Fitting a nanobody to a DUF2087 protein from Ruminococcus

How does a binder cover an oily patch that has charges of both signs around it? The site on this DUF2087 domain-containing protein from Ruminococcus is mostly helical, with nonpolar side chains lying beside lysine, arginine and several acids. Burying nonpolar surface is generally favorable, but a charge taken out of water needs a partner in return.

The target sequence is: MTDEKYIRKAENFYDKGKLISYPNKVPVRMIVLKRIAEKFEYGRKYTEKEVNRIIAEQILFSDVALIRRELYQNRFINRLPDCSEYWRE

The starting binder, a nanobody of 119 residues, is: EVQLVESGGGLVQPGGSLRLSCAASGFFIYINNMSWVRQAPGKGLEWVSYINWINDRTNYADSVKGRFTISRDNSKNTLYLQMNSLRAEDTASYYCARDRGGPFDPDVWGQGTLVTVSS

Every structure and binding effect here comes from computation, and none from measurement. Residues are numbered sequentially along each chain, without an antibody numbering scheme.

At the start, the binder's Tyr30 and Ile31, in the CDR1 loop, cover the target's nonpolar patch around Pro27, Met30 and its own Ile31. Binder Trp53 in CDR2 lies against target Ile31, Lys34 and Glu38, and binder Arg100 in CDR3 reaches target Tyr42. Each trial alters the working design, meaning the best one so far, and is judged against it.

What does I54D do to the first trial's design? The binder's Ile54, in CDR2, only grazes target Ile7 and Glu38. The swap is predicted to be helpful and is kept. Asp54 forms a salt bridge with target Arg35, which probably outweighs the cost of sitting near the like charge of target Glu38.

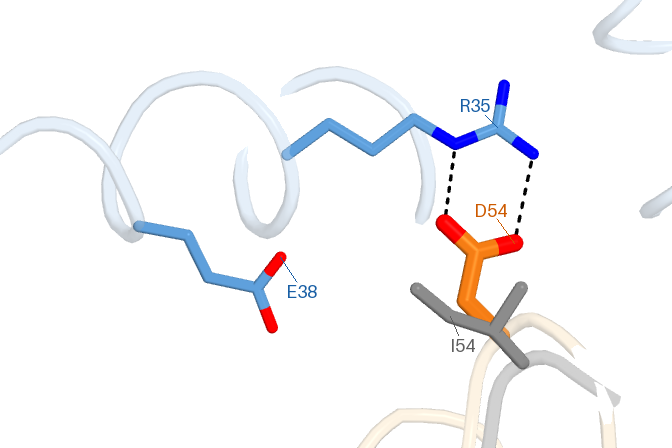
I54D with target Arg35 and Glu38, showing the old side chain in gray, the new one in orange and target residues in blue. The close-ups each come from a single predicted structure, whose polar contacts are dashed; the text follows the consensus of the predictions, so the two can differ.

How does D56A fare, a little further along CDR2? Binder Asp56 began near the target's acidic Asp3 and Glu4, though it has no lasting contact in the working design. The variant ranks higher and becomes the working design. Ala56 just brushes target Glu4, so the likely benefit is the removal of a negative charge from an acidic neighborhood.

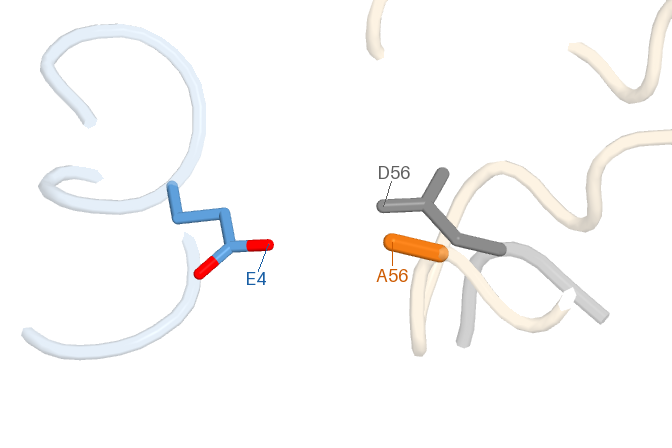
D56A beside target Glu4.

What happens when R100D reverses a charge in CDR3? The binder's Arg100 rests against target Tyr42. This design is predicted to bind far worse and is dropped. Asp100 makes a salt bridge with target Lys34 but no longer touches the tyrosine. Apparently the new ion pair cannot replace what the long arginine supplies.

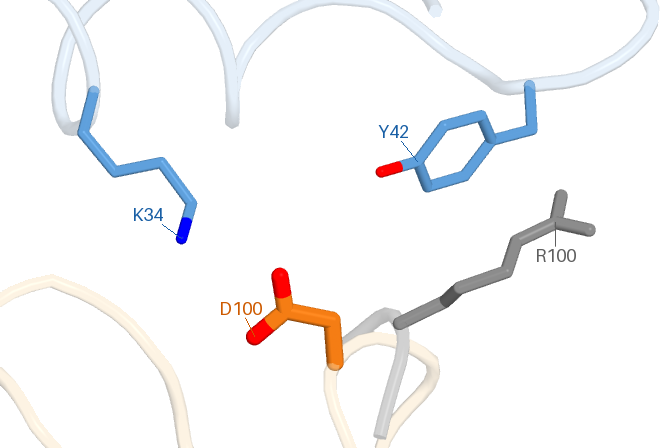
R100D with target Lys34 and Tyr42.

And R100N, which puts a neutral amide in place of the same arginine on target Tyr42? It ranks far lower, and Arg100 stays. The complex cannot be modelled with confidence, so there are no new contacts to interpret. With both short polar replacements failing, the trouble seems to go beyond aspartate's negative charge.

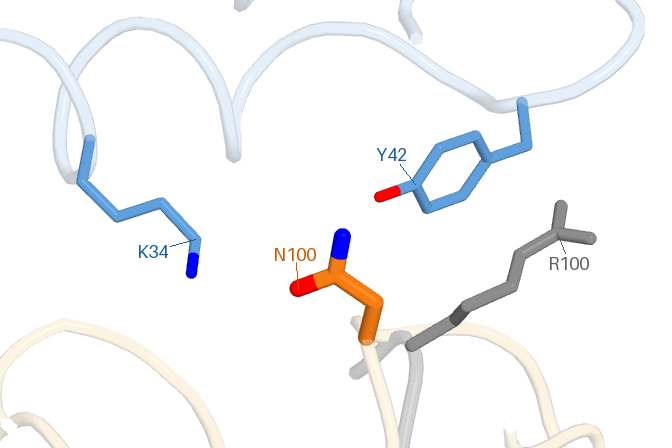
R100N with target Lys34 and Tyr42.

What follows from shortening a CDR1 side chain by one carbon with I31V? Binder Ile31 nestles among target Met30, Ile31, Lys34 and Phe76, and its backbone hydrogen-bonds to that lysine. The swap is predicted to be harmful and is not kept. Val31 loses touch with target Phe76, and the binder settles differently, giving up the salt bridge from its Asp54 and the hydrogen bond from its Tyr30. Isoleucine's extra reach may help seat the whole interface.

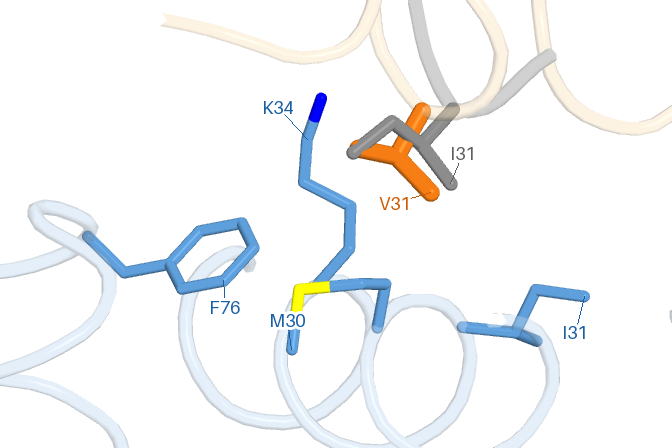
I31V among target Met30, Ile31, Lys34 and Phe76.

How does a purely nonpolar side chain do in CDR3, with R100L? Again the residue replaced is the arginine lying on target Tyr42. Leucine ranks worse, though without the large drop seen for aspartate and asparagine, and is set aside. Leu100 still contacts the tyrosine. This suggests that nonpolar contact is part of arginine's contribution, with its length or positive charge adding something more.

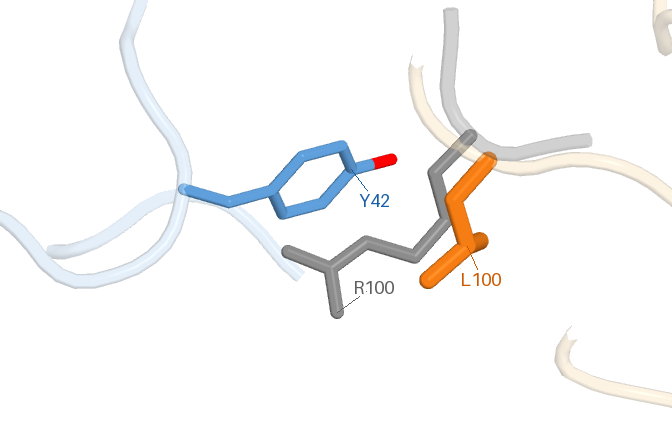
R100L beside target Tyr42.

What comes of Y30V in CDR1? The binder's Tyr30 lies against target Pro27 and Ile31 and hydrogen-bonds to the proline's backbone. The variant is predicted to bind worse, so tyrosine remains. Val30 touches target Ile7 and Ile31 but leaves Pro27. Further off, binder Trp53, Asp54 and Arg100 lose their contacts with target Glu38, Arg35 and Tyr42, respectively. Valine may be too short to hold the loop in the same place.

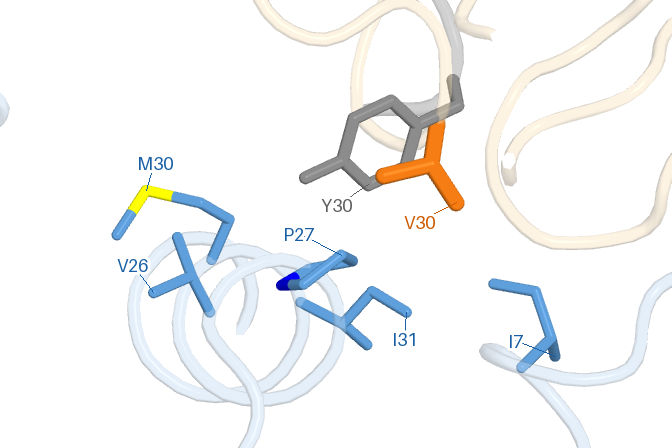
Y30V with target Ile7, Val26, Pro27, Met30 and Ile31.

How does the pair N32S+R100F perform? Binder Asn32, in CDR1, lightly touches target Lys34, while binder Arg100 has its contact with target Tyr42. Together the swaps rank far lower, and neither is carried forward. No reliable arrangement of the complex emerges, and the loss cannot be assigned to one swap or the other.

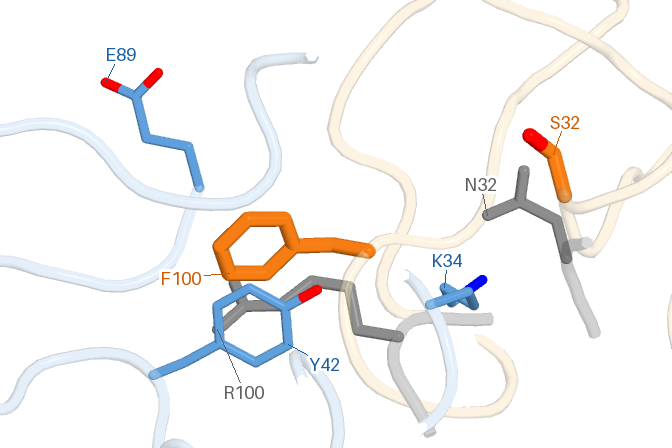
N32S+R100F with target Lys34, Tyr42 and Glu89.

What is the effect of I51Q+R57K in CDR2? Neither Ile51 nor Arg57 of the binder makes a consistent contact with the target. The pair is predicted to bind better, and both swaps join the working design. Gln51 and Lys57 also stay clear of the target, so the contacts do not explain the gain, and neither swap can be credited alone.

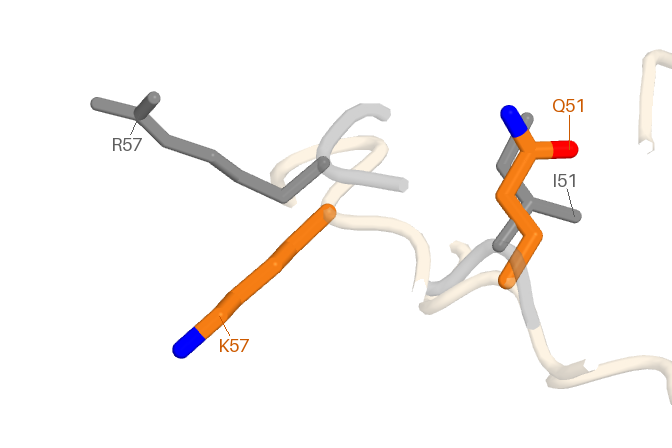
I51Q+R57K, with no target residue near enough to be drawn.

What if N32Y places an aromatic ring in CDR1? The binder's Asn32 has only glancing contact with target Lys34. The result ranks far worse and is discarded. Tyr32 presses more fully against the lysine, and binder Phe28 and Tyr30 pick up target Met30. These added contacts leave the drop unexplained, and they show that touching more of the target need not improve a prediction.

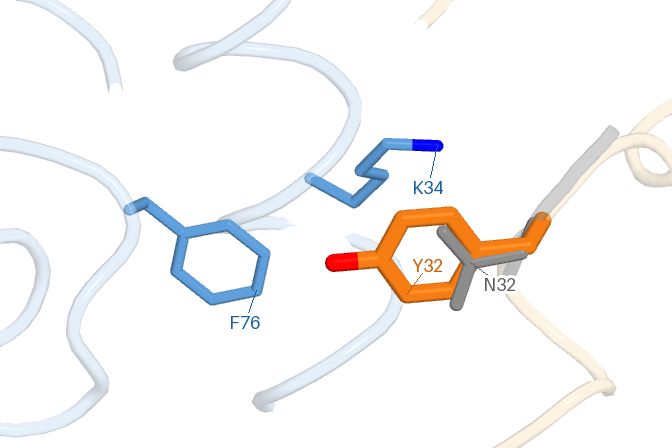
N32Y near target Lys34 and Phe76.

How does exchanging one aromatic for another work out in W53F? Binder Trp53 spans target Ile31, Lys34, Arg35 and Glu38, with a hydrogen bond to the glutamate. Phenylalanine is predicted to be very harmful, and the tryptophan is retained. Phe53 contacts only target Ile7 and Lys34. Its smaller ring covers less of the helix and has no hydrogen-bond donor, and both differences probably matter.

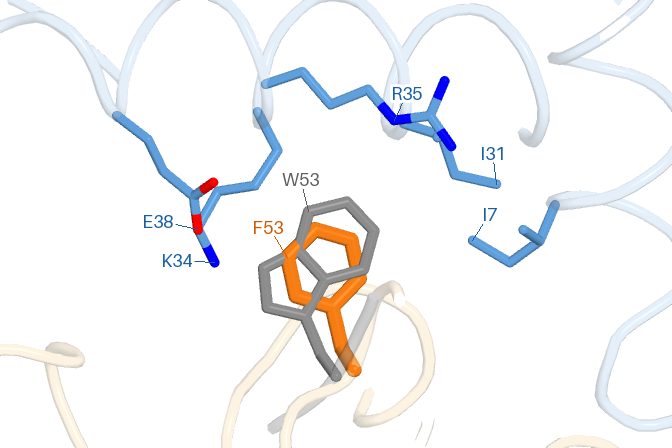
W53F with target Ile7, Ile31, Lys34, Arg35 and Glu38.

How does Y30V fare now that the working design carries Gln51 and Lys57? Binder Tyr30 still contacts target Pro27 and Ile31 and bonds to the proline's backbone. This time the swap ranks far lower, and it is again dropped. Val30 touches just target Ile31, and the binder's links to target Glu38, Arg35 and Tyr42 suffer as before. The repeated pattern suggests that position 30 influences how the other loops sit.

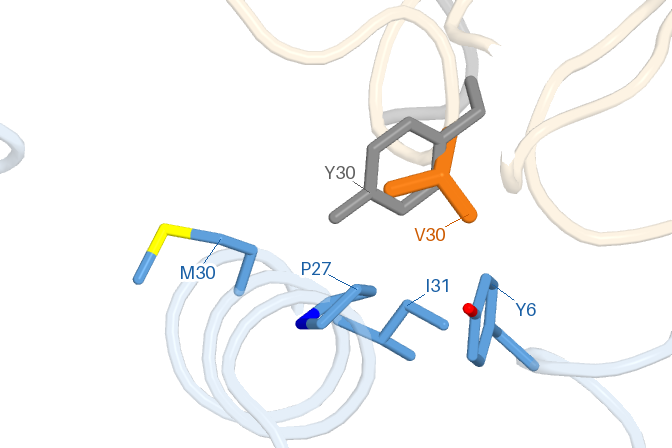
Y30V with target Tyr6, Pro27, Met30 and Ile31.

What does F28W+Y30L do to CDR1? Binder Phe28 has no regular contact with the target, and binder Tyr30 holds target Pro27 and Ile31 as just described. The combination ranks higher and becomes the working design. The binder adjusts its position, with Trp28 covering target Val26, Pro27 and Met30, and Leu30 meeting target Glu4, Pro27 and Ile31. Binder Trp53 gains target Ile7, and framework Asn74 hydrogen-bonds to target Glu4. Broader nonpolar coverage plausibly makes up for losing the tyrosine's hydrogen bond, although the two swaps' shares cannot be separated.

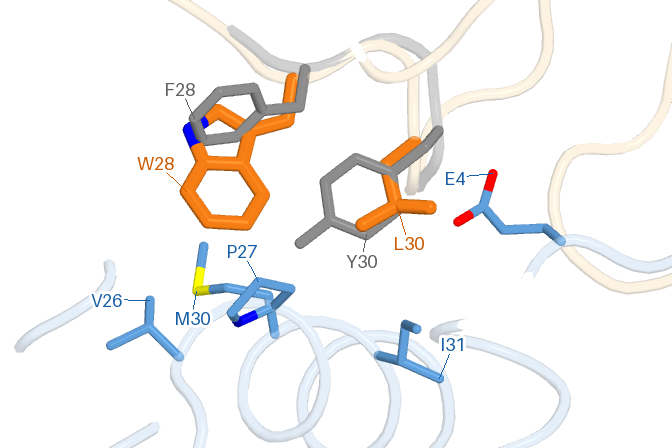
F28W+Y30L with target Glu4, Val26, Pro27, Met30 and Ile31.

Where does L30F+A56D lead? Binder Leu30 contacts target Glu4, Pro27 and Ile31, and binder Ala56 now rests on target Met1. This design is predicted to bind far worse and is not adopted. Phe30 keeps the proline and isoleucine but trades target Glu4 for Asp3, while Asp56 finds no stable partner. Binder Asn74 loses its hydrogen bond, and binder Trp53 leaves target Ile7. The earlier result at position 56 makes the returning acid a suspect, but the bulkier ring could also contribute.

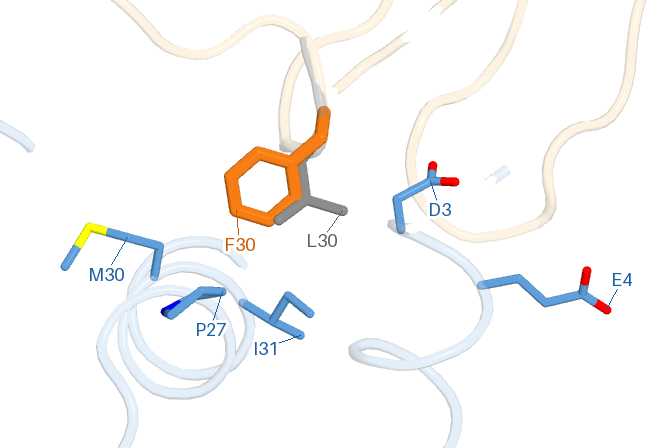
L30F with target Asp3, Glu4, Pro27, Met30 and Ile31.

What about W28L+A56T? The binder's Trp28 lies across target Val26, Pro27 and Met30, and its Ala56 touches target Met1. The pair ranks far worse, leaving the working design unchanged. Leu28 reaches only the target's Met30, and Thr56 makes no sustained contact. The binder also moves, and its Ile31 parts from the target's Ile31. Reduced nonpolar coverage is a reasonable explanation, though either swap could be responsible.

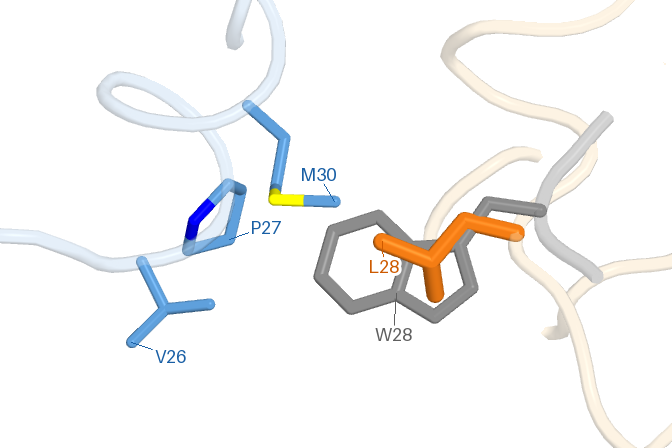
W28L with target Val26, Pro27 and Met30.

How does the interface respond to I31W? Binder Ile31 sits among target Met30, Ile31, Lys34 and Phe76. The swap is predicted to be strongly harmful, and isoleucine stays. The model yields no trustworthy placement of the binder. Since the smaller valine also lost ground, this spot probably calls for a close match in size, with too little room for tryptophan.

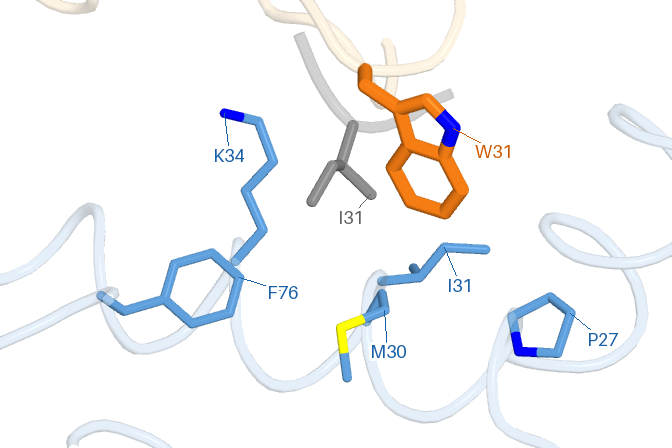
I31W with target Pro27, Met30, Ile31, Lys34 and Phe76.

What results from introducing phenylalanine in both CDR2 and CDR3, with Q51F+R100F? Binder Gln51 now skims target Met1, and binder Arg100 leans on target Tyr42. The variant ranks far lower and is rejected. Phe51 meets target Thr2, Phe100 keeps the tyrosine, and framework Arg72 gains a salt bridge with target Glu4, but binder Trp53 no longer lies against target Glu38. Losing Arg100 fits the earlier declines, yet this trial does not isolate it.

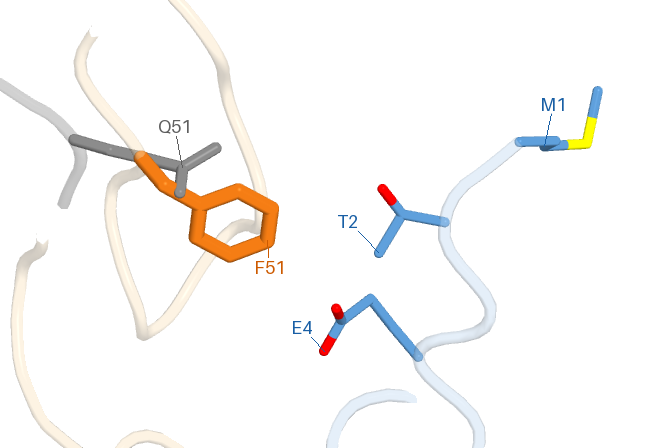
Q51F with target Met1, Thr2 and Glu4.

What happens when D54S removes a charge from CDR2? Binder Asp54 pairs with target Arg35 while lying near the like-charged target Glu11. Serine is predicted to bind worse, so aspartate is kept. Ser54 makes only faint contact with target Thr2 and Ile7. Both isoleucine and serine trail aspartate here, which supports the idea that the salt bridge is worth the nearby repulsion.

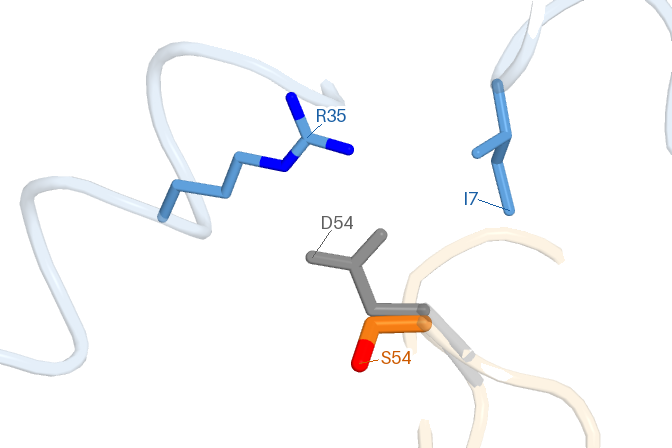
D54S with target Ile7 and Arg35.

How does W53Y compare, with an aromatic ring that can donate a hydrogen bond? Binder Trp53 now covers target Ile7, Ile31, Lys34, Arg35 and Glu38 and bonds to the glutamate. Tyrosine ranks far worse and is not carried forward. Tyr53 preserves the hydrogen bond and the contact with target Lys34 but loses target Ile7, Ile31 and Arg35. Taken with the phenylalanine result, this implies that the bond alone is insufficient and that tryptophan's broad double ring matters.

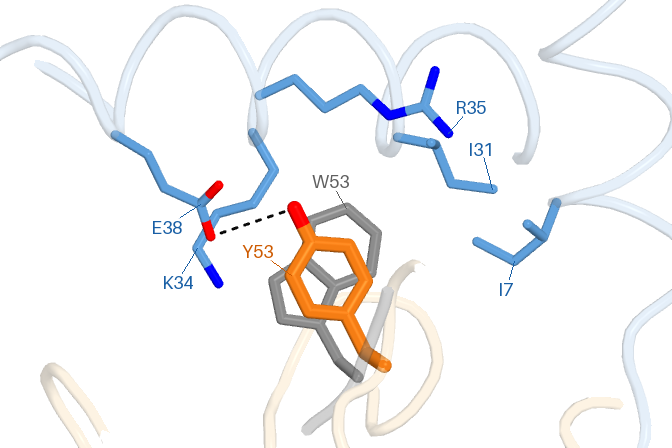
W53Y with target Ile7, Ile31, Lys34, Arg35 and Glu38.

The best design overall carries F28W+Y30L+I51Q+I54D+D56A+R57K. It is predicted to bind far better than the starting nanobody, and its interface is modelled with confidence.

Its sequence is: EVQLVESGGGLVQPGGSLRLSCAASGFWILINNMSWVRQAPGKGLEWVSYQNWDNAKTNYADSVKGRFTISRDNSKNTLYLQMNSLRAEDTASYYCARDRGGPFDPDVWGQGTLVTVSS

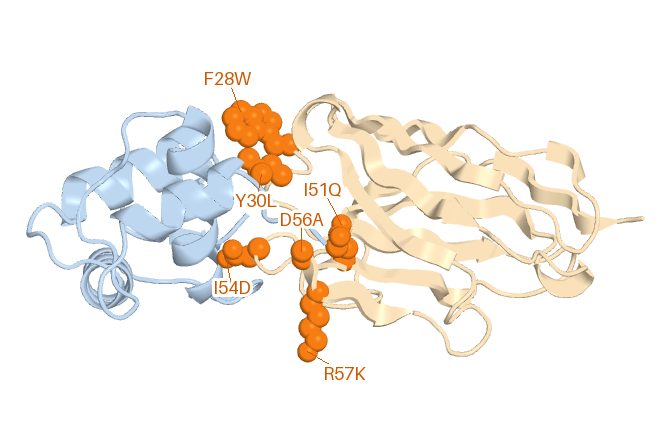
The final complex, with the target in pale blue, the binder in pale orange and the side chains that differ from the start as orange spheres.

For this target, the predictions favor a nonpolar CDR1 surface laid over Val26, Pro27, Met30, Ile31 and Phe76. Binder position 31 does best with isoleucine, which reaches target Phe76. Tryptophan at 28 and leucine at 30 are favored as a pair, with position 30 keeping hold of target Pro27.

In CDR2, they favor tryptophan at 53, to span the target's helix and hydrogen-bond to its Glu38, and aspartate at 54, facing target Arg35. Small, neutral alanine suits binder position 56, near the target's acidic N-terminal stretch, where framework Asn74 also bonds to target Glu4. In CDR3, arginine at 100 is the preferred partner for target Tyr42. Binder Gln51 and Lys57 are favored together, for reasons the contacts do not reveal.

The predictions argue against valine at binder positions 30 and 31, tryptophan at 31, tyrosine at 32, smaller rings at 53, an acid at 56, and above all short polar side chains at 100. A new salt bridge or extra contact is a poor guide by itself, especially when the swap gives up one of these main contacts.